The target is a DNA base-flipping protein: MDNHDSFPQRVYQILAAIPEGYVTTYGDIALLAGSPRAARQVGGVLKRLPEGSRLPWHRVVNRMGLLSLTGPDFLRQRAALVAEGIPVSGDGQIDMARYRWRI

The starting nanobody, numbered sequentially along its chain, is: EVQLVESGGGLVQPGGSLRLSCAASGRTDSIILSAWYRQAPGKGRELVAGITSGGFIFYADSVKGRFTISRDNAKNTLYLQMNSLRPEDTAVYYCAAFARLPGGSELDIVGVYGYWGQGTLVTVSS

Co-folded model of the target and the binder:
Amino acid sequence: MDNHDSFPQRVYQILAAIPEGYVTTYGDIALLAGSPRAARQVGGVLKRLPEGSRLPWHRVVNRMGLLSLTGPDFLRQRAALVAEGIPVSGDGQIDMARYRWRI
Amino acid sequence: EVQLVESGGGLVQPGGSLRLSCAASGRTDSIILSAWYRQAPGKGRELVAGITSGGFIFYADSVKGRFTISRDNAKNTLYLQMNSLRPEDTAVYYCAAFARLPGGSELDIVGVYGYWGQGTLVTVSS
């Protein structure tokens, strides 16, 4: 199977497909992108998103279901998830049994 | 704008097969990802399979080995071949296309817009 997309392009395309009201993990994106051990690299790709990007980076959490960002970025991510109807605890915990995108 | 029309749904016995089609029209050259989703009654919409503009294919674990996504670029048509169907595959199946926003380049993906068909029902029961 020929694949013309770079790893960052595959990450962006999969990120775009995460439905509203659900979350996924860096590891799930890495798996879907064909590089199952590359969760850290997914994090790097998301960190480099252009300012003003409308890709739903806020729907990506760590494997424990925690928002891994701190400070203002944590608050922005939490607010975006709550606006989609996803409860987030004060510590950044999400009920993954209920809100994790099944892949 | 992109328009999507699904077809091929129906009633099938467990173990049977169906082939879904999704005809795309409009600005299809801007599509970066085409995908099938499904939604069972009372449940959320979930990914089934996707194919990128560069030809990379991915599947949900629940369908891997049983379903095959493909496309015919000349006909702007996305397919889902569903084999070894199970009652839990019963759902409305949606075709989705994710297209670059106008003015963006493929290398500078600032955002995409998702287009959806109206869905086609697949019922798997004896």

All structures and binding outcomes here are computed predictions, not measurements.

The first variant combines F58Y, Y59N and E106A, and ranks lower than its parent, the starting design. In the parent, F58 of CDR2 rests against target I14 and L32, Y59 has no steady contact, and E106 of CDR3 sits near the like-charged target D5. The variant cannot be placed reliably, so any benefit from removing that charge stays hidden.

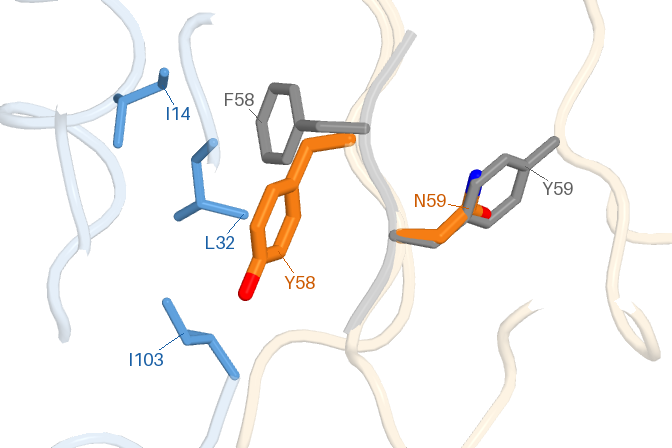
F58Y and Y59N overlaid on the parent's pose near target I14, L32 and I103, with old side chains gray, new ones orange and target residues blue. These views use one predicted model apiece and draw its polar contacts as dashes; some don't hold up in repeat predictions, and the text doesn't count them.

F56G, E106T and I109F together are disfavored by the calculation. The parent's F56, in CDR2, lies against target N3, R10, L32, A33 and G34, while I109, in CDR3, meets target L55. Losing the F56 ring is a plausible cost, but the pose is uncertain and no mutation is isolated.

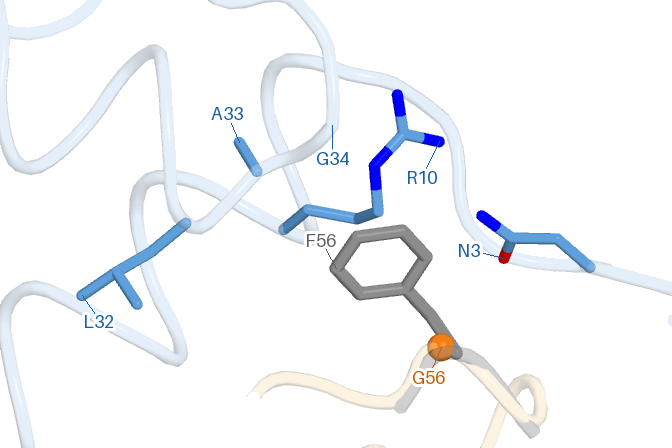
F56G on the parent's pose, beside target N3, R10 and L32 to G34.

With T52Y in CDR2, the modelled interface deteriorates. Threonine hydrogen-bonds to target D5 and touches target Q13. No dependable pose emerges for tyrosine, which may be too large for this space.

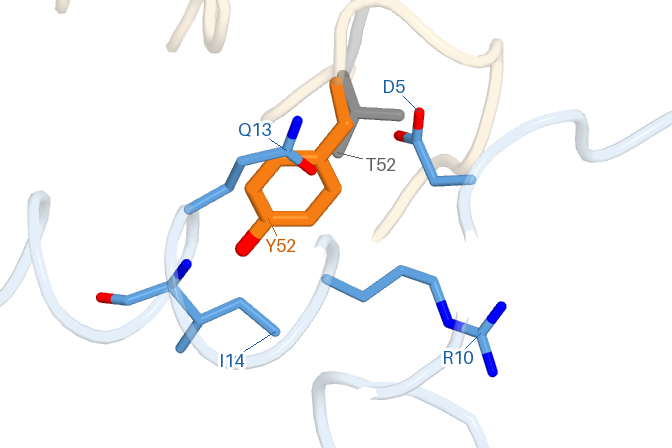
T52Y on the parent's pose, among target D5, R10, Q13 and I14.

I32H, T52V and F56Y rank lower as a set. The parent's I32, in CDR1, leans on target Q13. Valine lacks the hydroxyl that T52 offers target D5, but without a trustworthy pose the cause remains open.

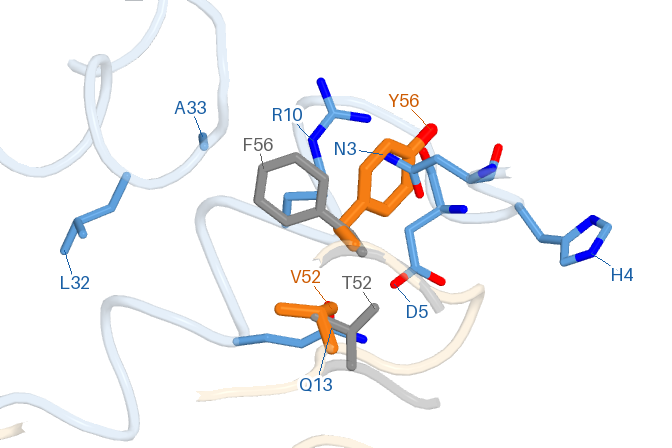
F56Y and T52V on the parent's pose, near target D5, R10 and Q13.

The calculation disfavors I32D, L33D and E106D, and finds no clear placement. Binder I32 and L33 normally cover target Q13 and A17, respectively. Aspartates there would probably be costly to bury, and D106 keeps the negative charge that lay near target D5.

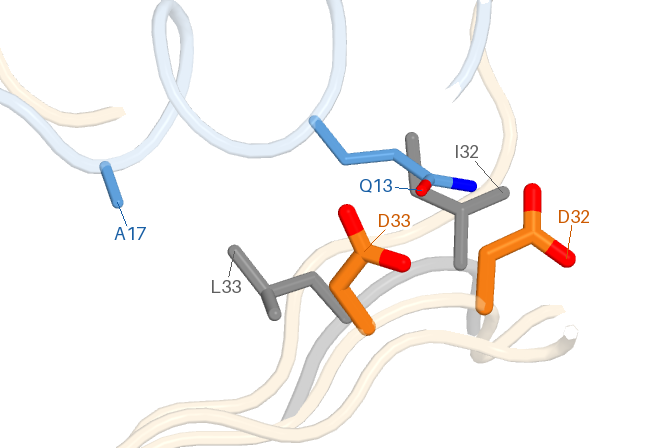
L33D and I32D on the parent's pose, facing target Q13 and A17.

F56R alone ranks lower. The new contacts are uncertain, but arginine replaces a hydrophobic ring with a positive charge that target R10 could repel.

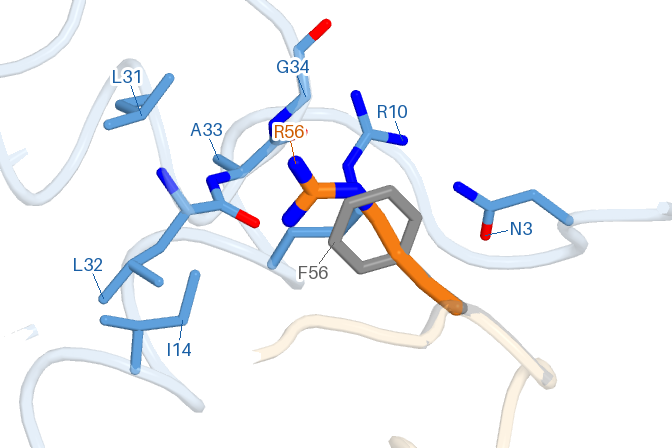
F56R on the parent's pose, near target R10, L32 and A33.

F56Q is also disfavored, with no settled pose. Glutamine is neutral, so repulsion cannot explain both results. The likelier shared cost is losing phenylalanine's fit against target R10, L32 and A33.

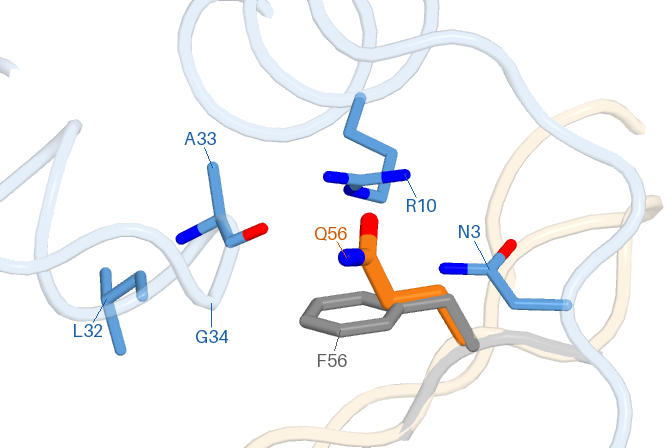
F56Q on the parent's pose, beside target N3, R10 and L32 to G34.

Under F56W, F58L and V112L, the modelled interface deteriorates. The parent's V112, in CDR3, touches target A16. All the replacements are hydrophobic, which suggests that shape matters too, though the doubtful pose cannot show which one fits poorly.

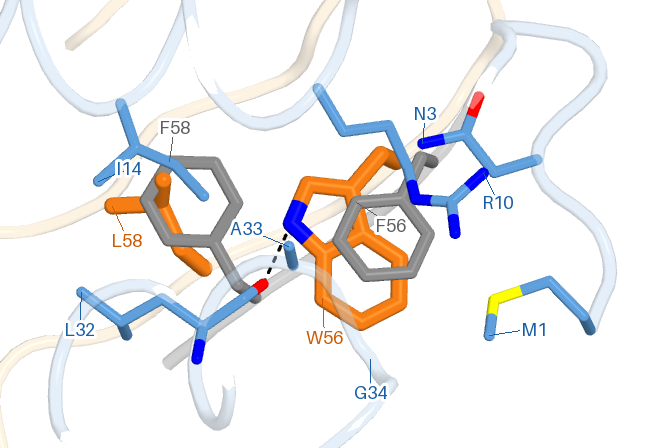
F56W and F58L with target R10, I14, L32 and A33.

The pair I32L and G111N ranks lower. Binder I32 contacts target Q13, whereas G111 only grazes target R54 and L55. Altered branching or lost glycine flexibility could be responsible, but there is no reliable structure to decide.

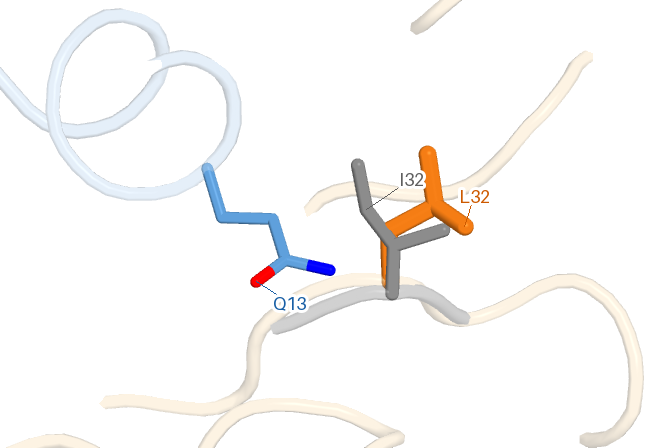
I32L on the parent's pose, next to target Q13.

A variant with F56M, F58N and I109M is disfavored and has no well-defined pose. It removes the rings that cover target R10, I14 and L32 and puts a more flexible chain where I109 met target L55. These effects cannot be separated.

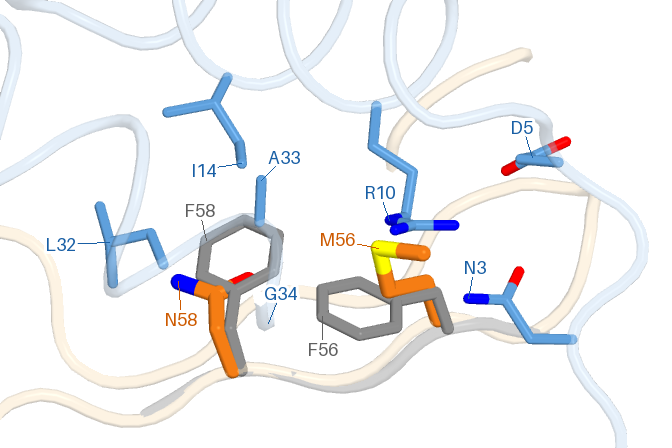
F56M and F58N on the parent's pose, near target R10, I14 and L32.

With I109Y, the modelled interface improves greatly. Tyrosine keeps isoleucine's contact with target L55 and also reaches target Y12, so a broad ring appears to cover this patch more fully. This variant becomes the parent.

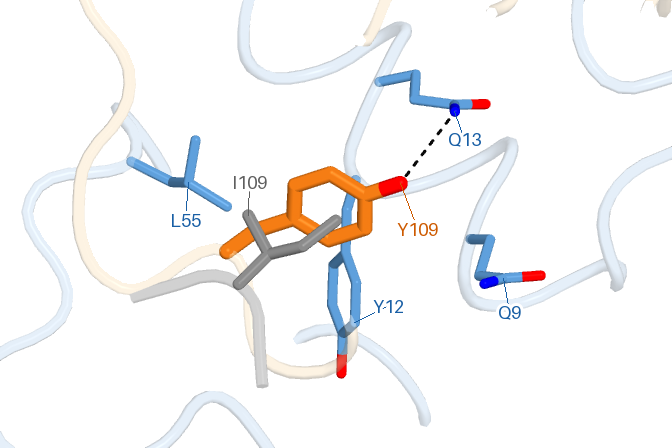
I109Y with target Q9, Y12, Q13 and L55.

F58I ranks far lower than the new parent. Isoleucine still touches target L32 but no longer reaches target I14, and a backbone hydrogen bond between binder I32 and target Q13 disappears. The ring's reach seems important for seating the binder.

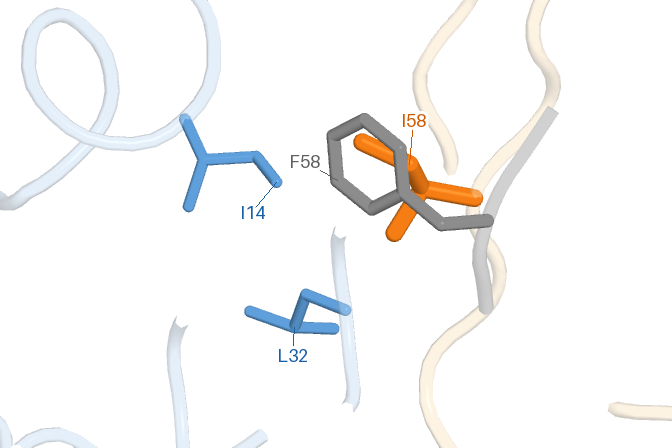
F58I beside target I14 and L32.

Y109W leaves the ranking essentially unchanged. Tryptophan also covers target Y12 and L55, and adds a backbone hydrogen bond with target S53, while binder E46 gains a salt bridge to target R102. These extra contacts bring no clear advantage, and the parent keeps Y109.

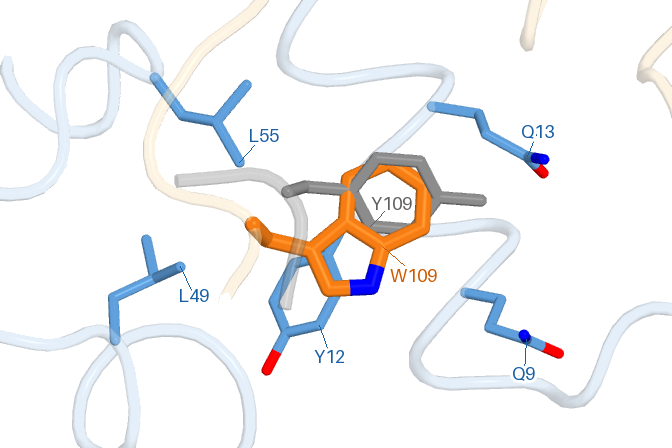
Y109W among target Y12, L49 and L55.

The calculation favors I32W with L107N, and both are carried forward. W32 preserves the packing and backbone hydrogen bond with target Q13 and extends to target Y12 and L55. L107 only brushed target Q9 and Y12, and N107 has no steady contact. Elsewhere, binder L101 meets target R54, and binder F56 leaves target G34. The larger ring is the likelier contributor, but it is not tested alone.

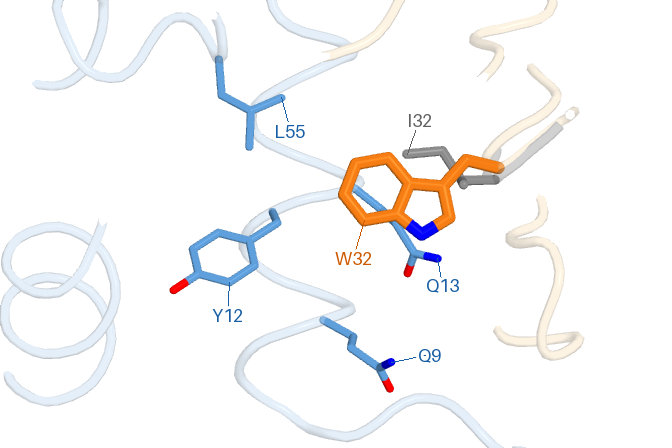
I32W with target Q9, Y12, Q13 and L55.

Adding D29S, L33I and G104A gives a variant that ranks higher and becomes the parent. Binder position 33 shifts from target A17 to Q13, while positions 29 and 104 have no steady contact before or after. Binder W32 gains target A16, framework Y37 gains target P19, and framework R45 forms a backbone hydrogen bond with target Y22, although L101 loses target R54. This suggests a small resettling that cannot be assigned to one mutation.

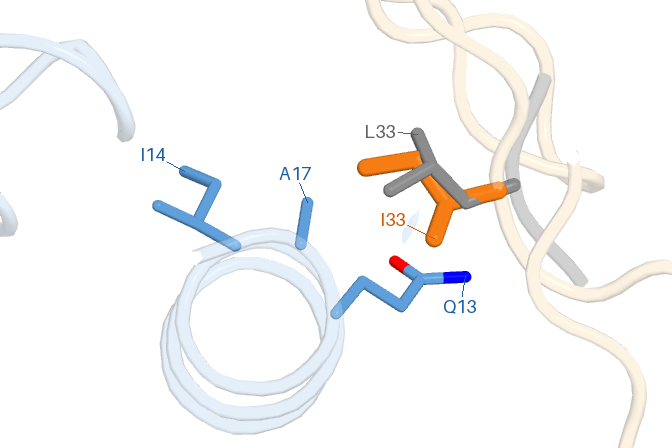
L33I near target Q13, I14 and A17.

G54L, in CDR2, makes the modelled interface deteriorate sharply. Glycine lies lightly against target D2 to D5, possibly with no room for a side chain. It may also permit a turn that leucine strains, and the uncertain pose allows either reading.

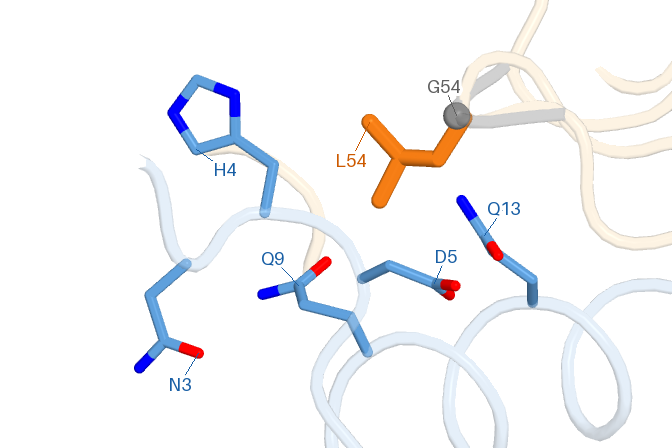
G54L beside target N3, H4 and D5.

F56Q with V110Y is strongly disfavored and yields no convincing placement. In the parent, F56 rests on target R10 and A33, and V110 pairs backbone to backbone with target R54. Since F56Q alone ranks lower in the starting design, the share due to V110Y is unknown.

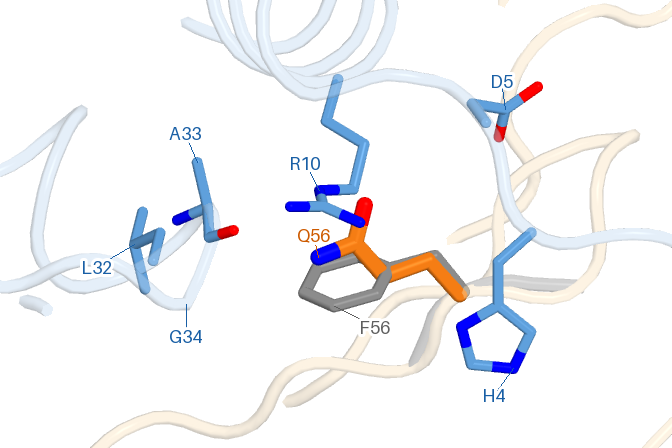
F56Q on the parent's pose, near target R10, L32 and A33.

Together, S53T in CDR2 and F98S in CDR3 rank far lower. Binder S53 hydrogen-bonds to target Q13, and T53 holds that residue through packing and a backbone hydrogen bond. S98 trades the ring's contact with target A16 and A17 for a hydrogen bond to the A16 backbone. Binder W32 also loses its hydrogen bond with target Q13, and binder R45 its packing against target Y22. Uncovering the alanines may be the main cost, though neither mutation is isolated.

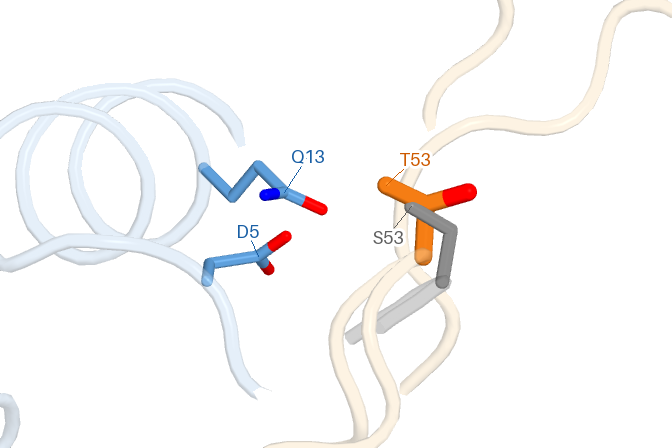
S53T with target D5 and Q13.

The best design carries D29S, I32W, L33I, G104A, L107N and I109Y, and ranks far higher than the start, with a confidently predicted interface: EVQLVESGGGLVQPGGSLRLSCAASGRTSSIWISAWYRQAPGKGRELVAGITSGGFIFYADSVKGRFTISRDNAKNTLYLQMNSLRPEDTAVYYCAAFARLPGASENDYVGVYGYWGQGTLVTVSS

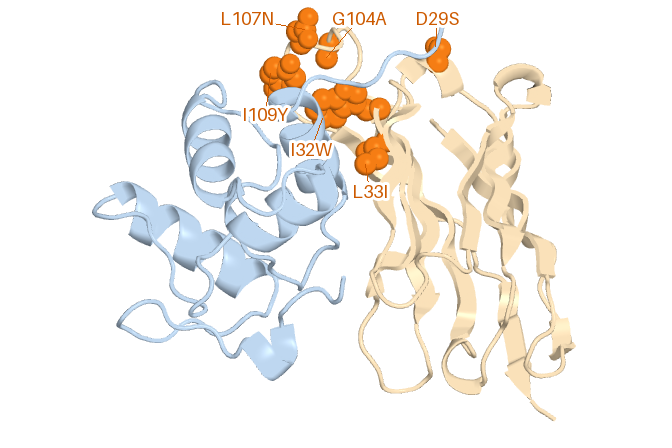
The whole final complex, with the target pale blue, the binder pale orange and side chains that differ from the start as orange spheres.

Against this target, the predictions favor aromatic side chains spread over its helical surface. The clearest gain comes from a large ring at binder position 109 against target Y12, where tyrosine and tryptophan do about equally well. Phenylalanine is preferred at 56, against target R10 and A33, and at 58, against target I14 and L32. Combined mutations give less direct support for W32 over target Y12, Q13, A16 and L55, for I33 on target Q13, and for F98 over target A16 and A17.

Around these rings, the favored model keeps small hydroxyl-bearing residues at 52 and 53 for hydrogen bonds to target D5 and Q13, and pairs the V110 backbone with target R54. The framework contributes too, with Y37 and L47 against target W101 and the acidic E46 beside target R102. The predictions argue against bulk at binder positions 52 and 54, polar replacements at 56 and a shorter side chain at 58, and more tentatively against negative charge at 32 and 33.